Student: The target is an NlpC/P60 domain-containing protein from Pseudomonadota, possibly just one domain of it: MSGEERAAEVVAAARALVGVPFRLHGRDRDGLDCVGVAALALGRAAPRGYGLRSGDTAKAADWLKAAGLRPVVEGGAGDLTLVRPGPLQLHLMVGTGAGFVHAHAGLRRVVEMPGESPWPIIGWWRG

The starting binder is a nanobody, numbered sequentially along its chain: QVQLVESGGGLVQPGRSLRLSCAASGYISDISIMAWYRQAPGKQRELVASIIGIDLTYYADSVKGRFTISRDNGKNTVYLQMNSLKPEDTAVYYCNVFFKGYWGQGTQVTVSS

Predicted structure:
Amino acid sequence: MSGEERAAEVVAAARALVGVPFRLHGRDRDGLDCVGVAALALGRAAPRGYGLRSGDTAKAADWLKAAGLRPVVEGGAGDLTLVRPGPLQLHLMVGTGAGFVHAHAGLRRVVEMPGESPWPIIGWWRG
Amino acid sequence: QVQLVESGGGLVQPGRSLRLSCAASGYISDISIMAWYRQAPGKQRELVASIIGIDLTYYADSVKGRFTISRDNGKNTVYLQMNSLKPEDTAVYYCNVFFKGYWGQGTQVTVSS
């Protein structure tokens, strides 16, 4: 499977999730959080524990590596980005090339957000 | 191992419809993503549509509004309803499970006047 084919599959899987309700710790079609979106879009099981707690980027990076992801310098379509919406907050989004798919707690559902990240990007991971 | 068998292809005139079926033998989990790809002569294989569960769907822009993917509830069968067929839809259509490398043999669809 080429890298372009895998990226297209991740983007397609992510876009299929738009509209699924937000649910903290949600992992299925009835509710998802950002970890759930990432897990389904990448076709991987989420590792045990919630590795985004406390805003600790080193713990988050280790947790993402335990999920079988590797860091990349600049990500794009089909890659996972870790962002910081607030001082103690970390969040995951799936890059589509033209924007991001993510679970939006305020809107209570998974959305696709066009354009650049509104939050500082900590890093990119690829599966 | 999972085996995928496509059926329902054929020769049709532009504007007509076909329904493709893909039967899977073996276990496929509820969270597995089943999909249709197509490959026209001389072109790379492209994703056409995918489905998670029975209702979380994605479509390539070239087929939106004309094609519908669906999946039997509790069954390992996925369908592609292809309406308003165009000559550029001519291809071998393959059933696939994302990330797993499970591919069918393909079924030929030819849209020609």

Where do they meet?

Tutor: Mostly on target helices carrying E5, R6, E9, V10, A12, A13, A16, L17 and L40 to L42, with nearby loop residues such as R29 and G43. The binder uses all three CDRs, plus framework residues Y37 and R45, which pair with target E9 and E5. Every structure here is predicted, and every outcome is computed from those models rather than measured.

Student: What does L56I do in CDR2?

Tutor: It is predicted to weaken binding greatly. Binder L56 lies against target R29, and the mutant has no reliable docked position. Isoleucine branches closer to the backbone, which may be awkward in this version of the loop, but the contacts do not establish a cause.

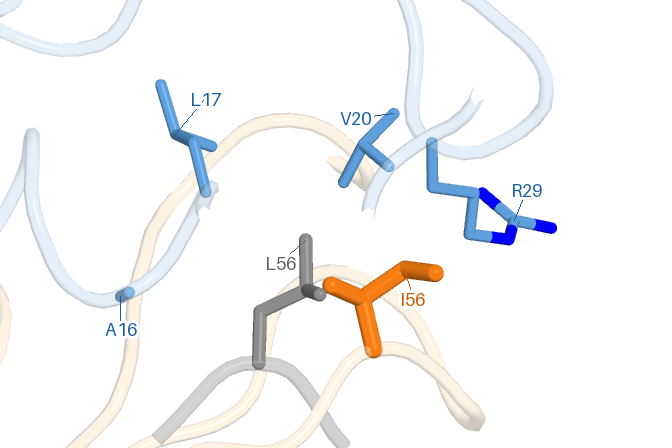
L56I near target L17 and R29, with the old side chain gray, the new one orange and target residues blue. Each close-up shows one of several predicted models, with close polar atoms joined by dashes; the text follows the consensus of the predictions, so the two can differ.

Student: And Y58W+F99R?

Tutor: The pair is computed to be strongly unfavorable. In CDR2, Y58 rests on target A12 and R15. In CDR3, F99 nestles among target R6, E9, V10, L42 and G43, with a backbone hydrogen bond to E9. The mutant cannot be placed with confidence. Arginine brings charge to a partly greasy patch and tryptophan adds bulk, so either could be responsible.

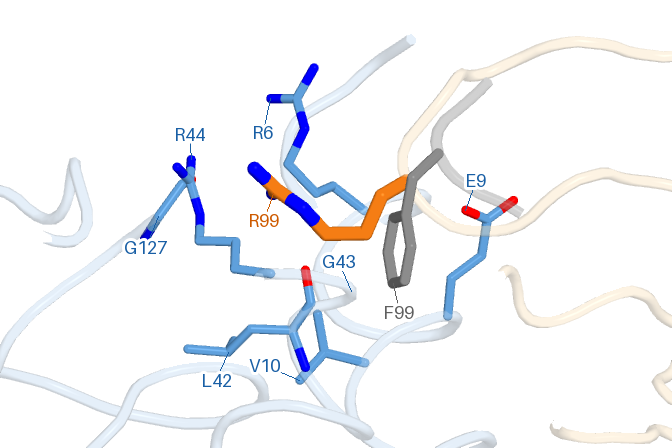
F99R with target R6, E9, V10, L42 and G43.

Student: What about T57I+Y58L?

Tutor: The predicted effect is negative. Binder position 57 only grazes target A16, before and after. L58 keeps the tyrosine's contacts with A12 and R15 and adds A16, but binder Y37 loses its hydrogen bond to target E9. That loss may outweigh the added packing, though neither mutation can be singled out.

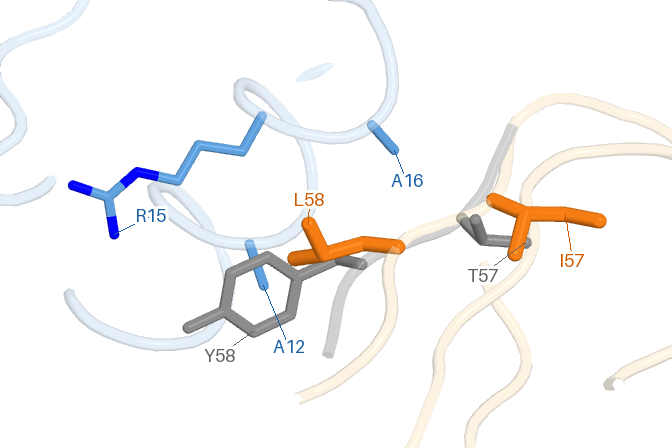
Y58L and T57I beside target A12, R15 and A16.

Student: How does F98A fare in CDR3?

Tutor: It is expected to reduce affinity sharply. The binder's F98 ring lies on target E9 and A12, and with alanine no dependable complex emerges. A small target residue like A12 leaves room for a broad ring against the helix, and a methyl group probably cannot fill that space.

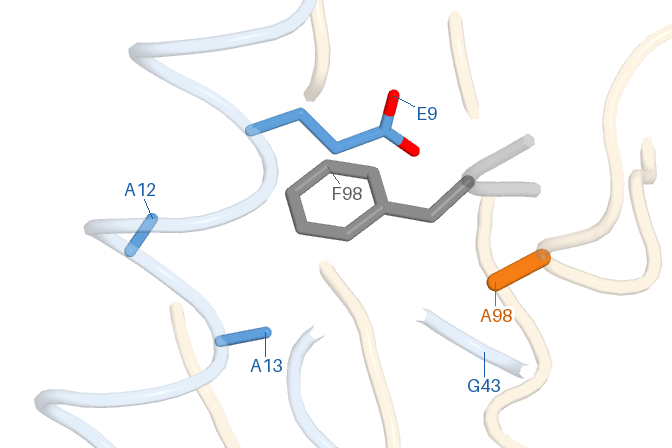
F98A with target E9, A12 and A13.

Student: What happens with L56F+N96L?

Tutor: Together they are predicted to destabilize the complex severely. Binder L56 leans on target R29, while N96 in CDR3 just brushes target E9; the mutant's placement is uncertain. The ring might crowd CDR2, or leucine might sit poorly beside a carboxylate. The starting sequence remains the working design.

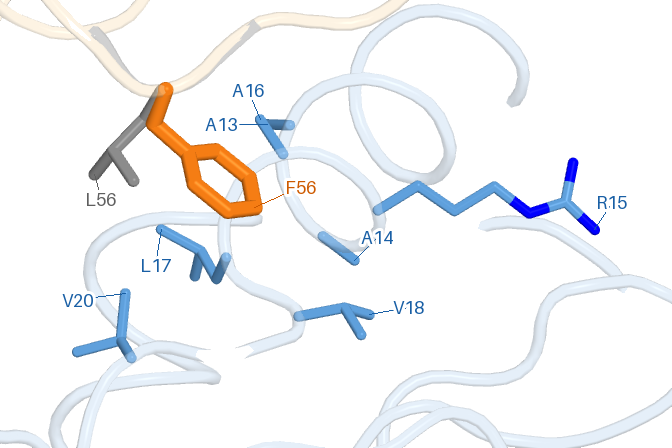
L56F, laid onto the earlier design's pose, near target A13, A16, L17 and V20.

Student: And I33T+T57P?

Tutor: This mutant is predicted to strengthen binding, and it becomes the working design. In CDR1, I33 skims target A13 and L40, whereas T33 skims only A13. P57, like the threonine, hardly reaches target A16. The gain appears nearby, where binder D55 forms a backbone hydrogen bond with target R29. Proline restricts the backbone and may hold CDR2 in a useful shape, but the mutations arrive together, so neither gets sole credit.

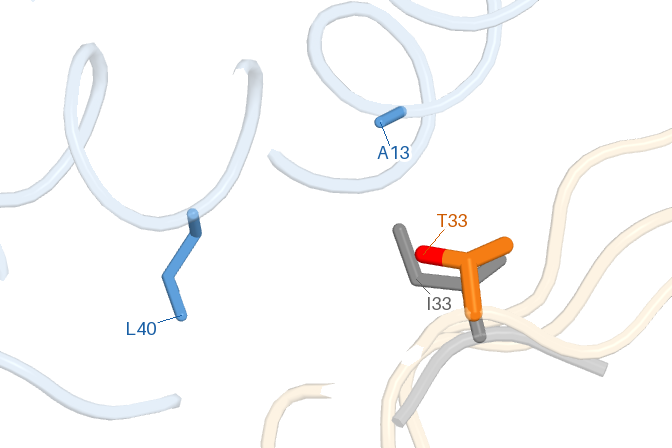
I33T near target A13 and L40.

Student: What does I52L do to that design?

Tutor: It is computed to be unfavorable. I52 in CDR2 packs against target A13 and L17. Leucine keeps L17 but trades A13 for L40, and binder D55 loses its backbone hydrogen bond to R29. The side chains are equally large, so the different branching probably shifts the loop.

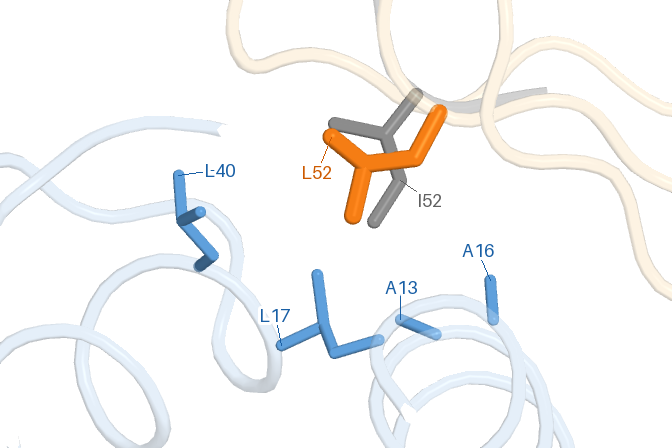
I52L among target A13, A16, L17 and L40.

Student: How about F98L?

Tutor: The predicted effect is strongly negative. In the working design, F98 covers target E9, A12 and A13, and the leucine mutant finds no convincing way to dock. Hydrophobicity alone seems insufficient; the ring's size or flat face probably matters.

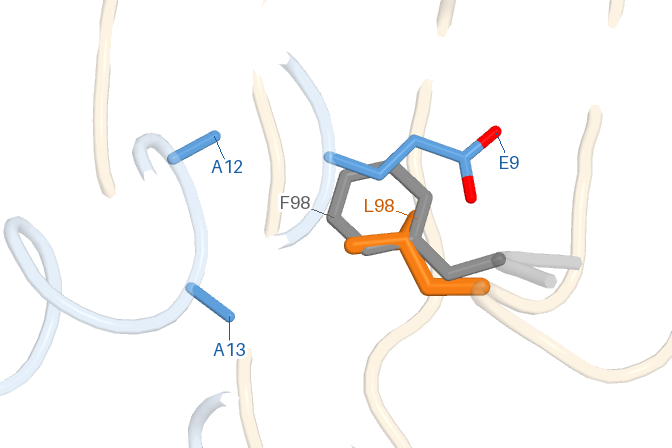
F98L against target E9, A12 and A13.

Student: And F99E?

Tutor: It is predicted to weaken binding drastically. F99 now contacts target R6, E9, V10 and L42, and glutamate leaves the complex without a trustworthy arrangement. Although it could in principle pair with R6, it would put negative charge near E9 and give up the ring's cover of V10 and L42.

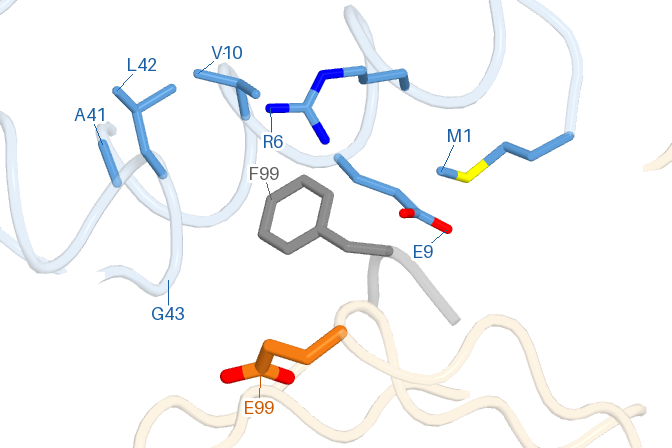
F99E, laid onto the earlier design's pose, among target R6, E9, V10 and L42.

Student: What is the result for F98R?

Tutor: Affinity is expected to be greatly reduced. The ring's packing on target E9, A12 and A13 gives way to an uncertain pose. Arginine complements E9 in charge, but a flexible, charged chain is probably a poor cover for the alanines.

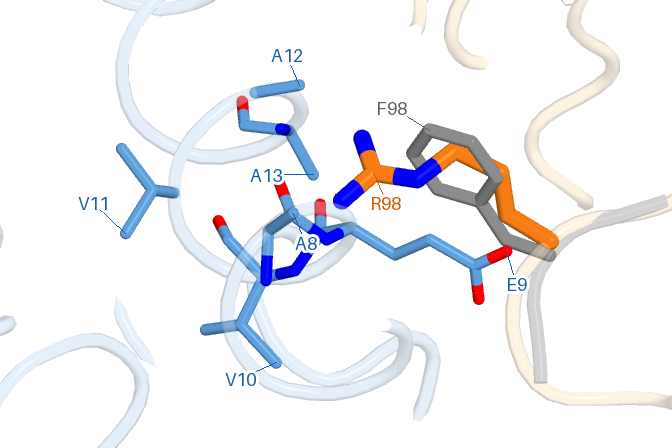
F98R, laid onto the earlier design's pose, along target E9, A12 and A13.

Student: And F98G?

Tutor: That is predicted to destabilize the complex markedly, with no reliable docking. Glycine leaves no side chain to lie on target E9, A12 and A13, and it may also loosen CDR3. This fits the idea that the position needs a broad nonpolar surface.

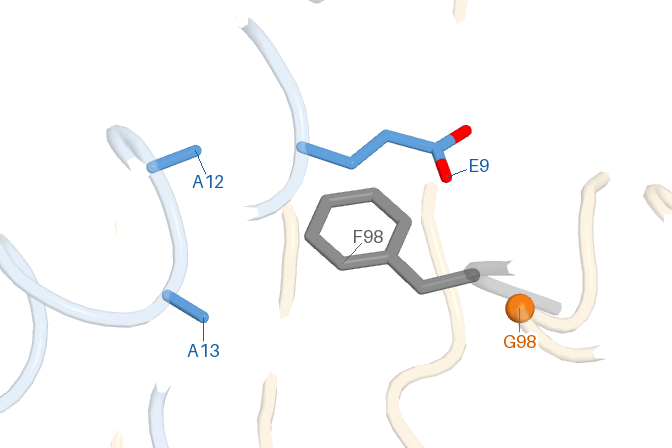
F98G, laid onto the earlier design's pose, by target E9, A12 and A13.

Student: What about G101F, also in CDR3?

Tutor: It is computed to be highly unfavorable. Binder G101 has only glancing contact with target M1, and the mutant's position is unresolved. So faint a contact does not explain the result. Perhaps the loop needs glycine's backbone freedom, or lacks room for a ring.

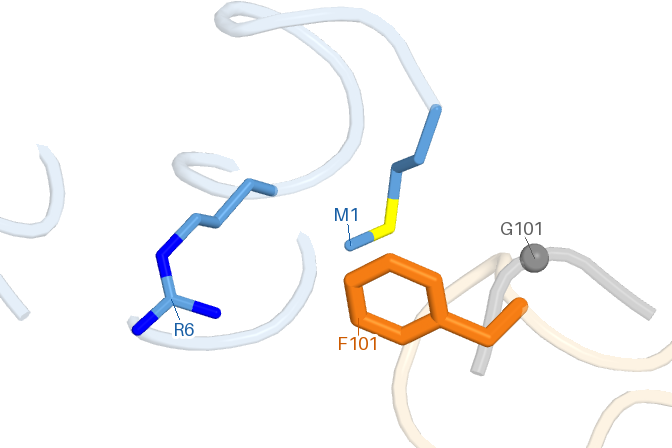
G101F, laid onto the earlier design's pose, near target M1 and R6.

Student: What does N96K do?

Tutor: It is expected to enhance affinity, and it joins I33T+T57P in the working design. Where asparagine only brushes target E9, lysine forms a salt bridge with it. The longer, positively charged chain probably reaches the carboxylate while leaving the neighboring phenylalanines in place.

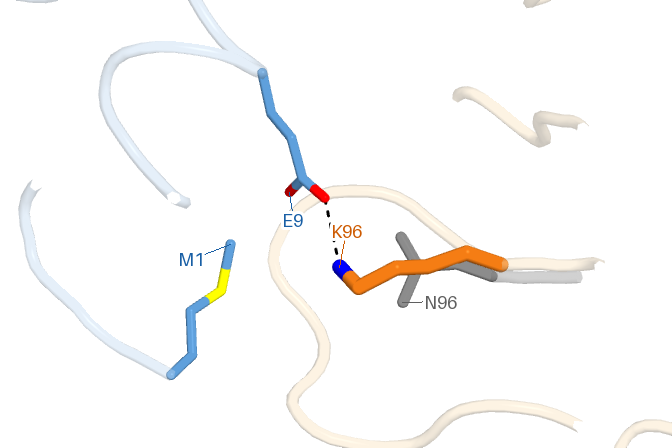
N96K with target M1 and E9.

Student: And Y58F?

Tutor: The predicted effect is neutral, so the working design keeps tyrosine. Both rings rest on target R15 and A16, which suggests that the hydroxyl contributes little.

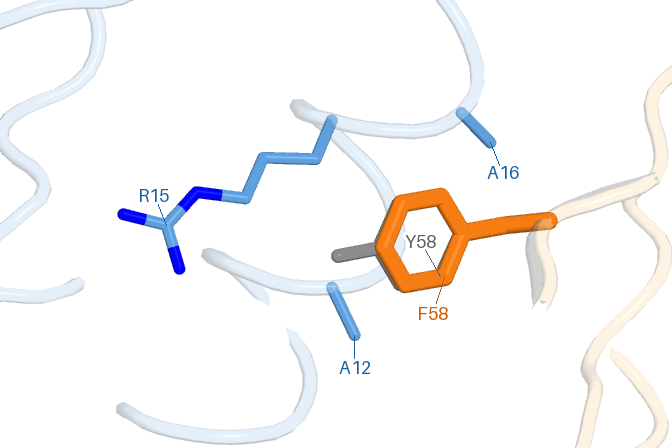
Y58F beside target A12, R15 and A16.

Student: How does L56E fare?

Tutor: It is predicted to weaken binding severely. Binder L56 now sits against target L17 as well as R29, and the glutamate mutant has no credible docked pose. A salt bridge to R29 is conceivable, but the charge would lie beside nonpolar L17 and next to the binder's own acidic D55.

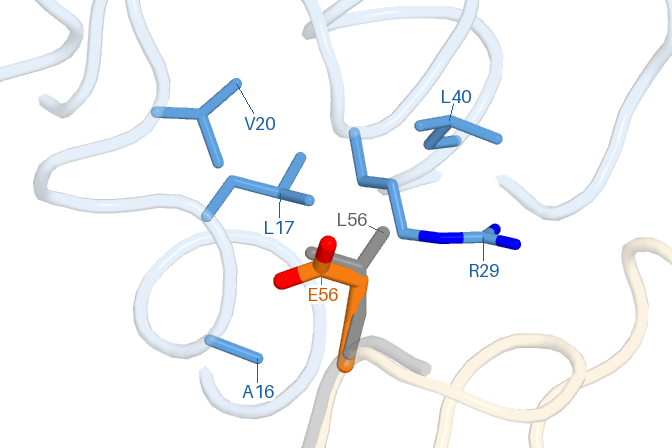
L56E near target L17, R29 and L40.

Student: What about T33V?

Tutor: The mutation is computed to be unfavorable. T33 lightly touches target A13, whereas valine makes no consistent contact. Binder L56 also loses its packing on target L17, and F98 loses A13. Valine is nearly threonine's shape, so the hydroxyl may help position the loops, although no hydrogen bond from it to the target appears.

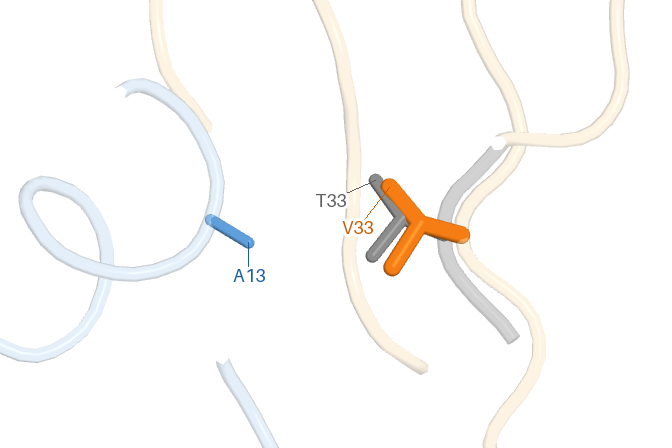
T33V beside target A13.

Student: And L56I, on the current working design?

Tutor: Here it is predicted to stabilize the complex, and it is kept. I56 packs on target L17 and R29, just as leucine does. Meanwhile binder Y37 loses its hydrogen bond to E9, D55 its salt bridge to R29, and Y58 its packing on R15, so the contacts do not explain the gain. The same mutation is strongly unfavorable in the starting model; presumably I33T, T57P or N96K changes how it is accommodated.

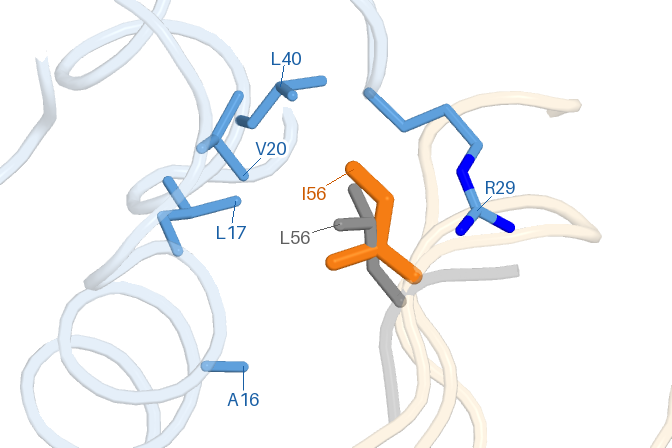
L56I with target A16, L17, R29 and L40.

Student: Which design is best overall?

Tutor: The one carrying I33T+L56I+T57P+N96K, which is predicted to bind far more strongly than the start and has a confidently modelled interface: QVQLVESGGGLVQPGRSLRLSCAASGYISDISTMAWYRQAPGKQRELVASIIGIDIPYYADSVKGRFTISRDNGKNTVYLQMNSLKPEDTAVYYCKVFFKGYWGQGTQVTVSS

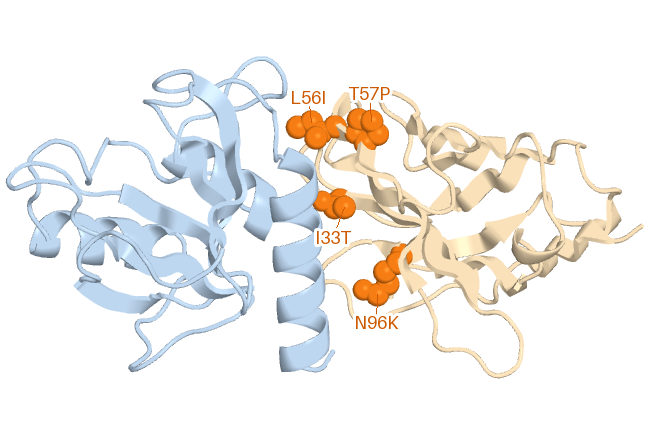
The whole final complex, with the target pale blue, the binder pale orange and side chains that differ from the start as orange spheres.

Student: So what does this target want from a binder?

Tutor: The predictions favor nonpolar packing along its helices, with positive charge beside the acidic residues. In CDR3, that means phenylalanine at 98 over target E9, A12 and A13, and at 99 against R6, E9, V10 and L42. Lysine at 96 supplies the charge, bridging to both E5 and E9 in the final model.

In CDR2, they favor isoleucine at 52 on target A13, L17 and L40, and a branched aliphatic residue at 56 against L17 and R29, with the better isomer depending on the rest of the binder. D55 keeps a backbone hydrogen bond to R29, and either tyrosine or phenylalanine suits 58. In CDR1, I31 rests on target L40, G43 and R44, and threonine at 33 is favored, as introduced together with proline at 57.

The models argue against shrinking the side chain at 98, placing charge at 98 or 99, putting glutamate at 56 and adding a ring at 101. Even conservative swaps such as I52L and T33V are computed to be unfavorable, so each needs judging in the design that will carry it.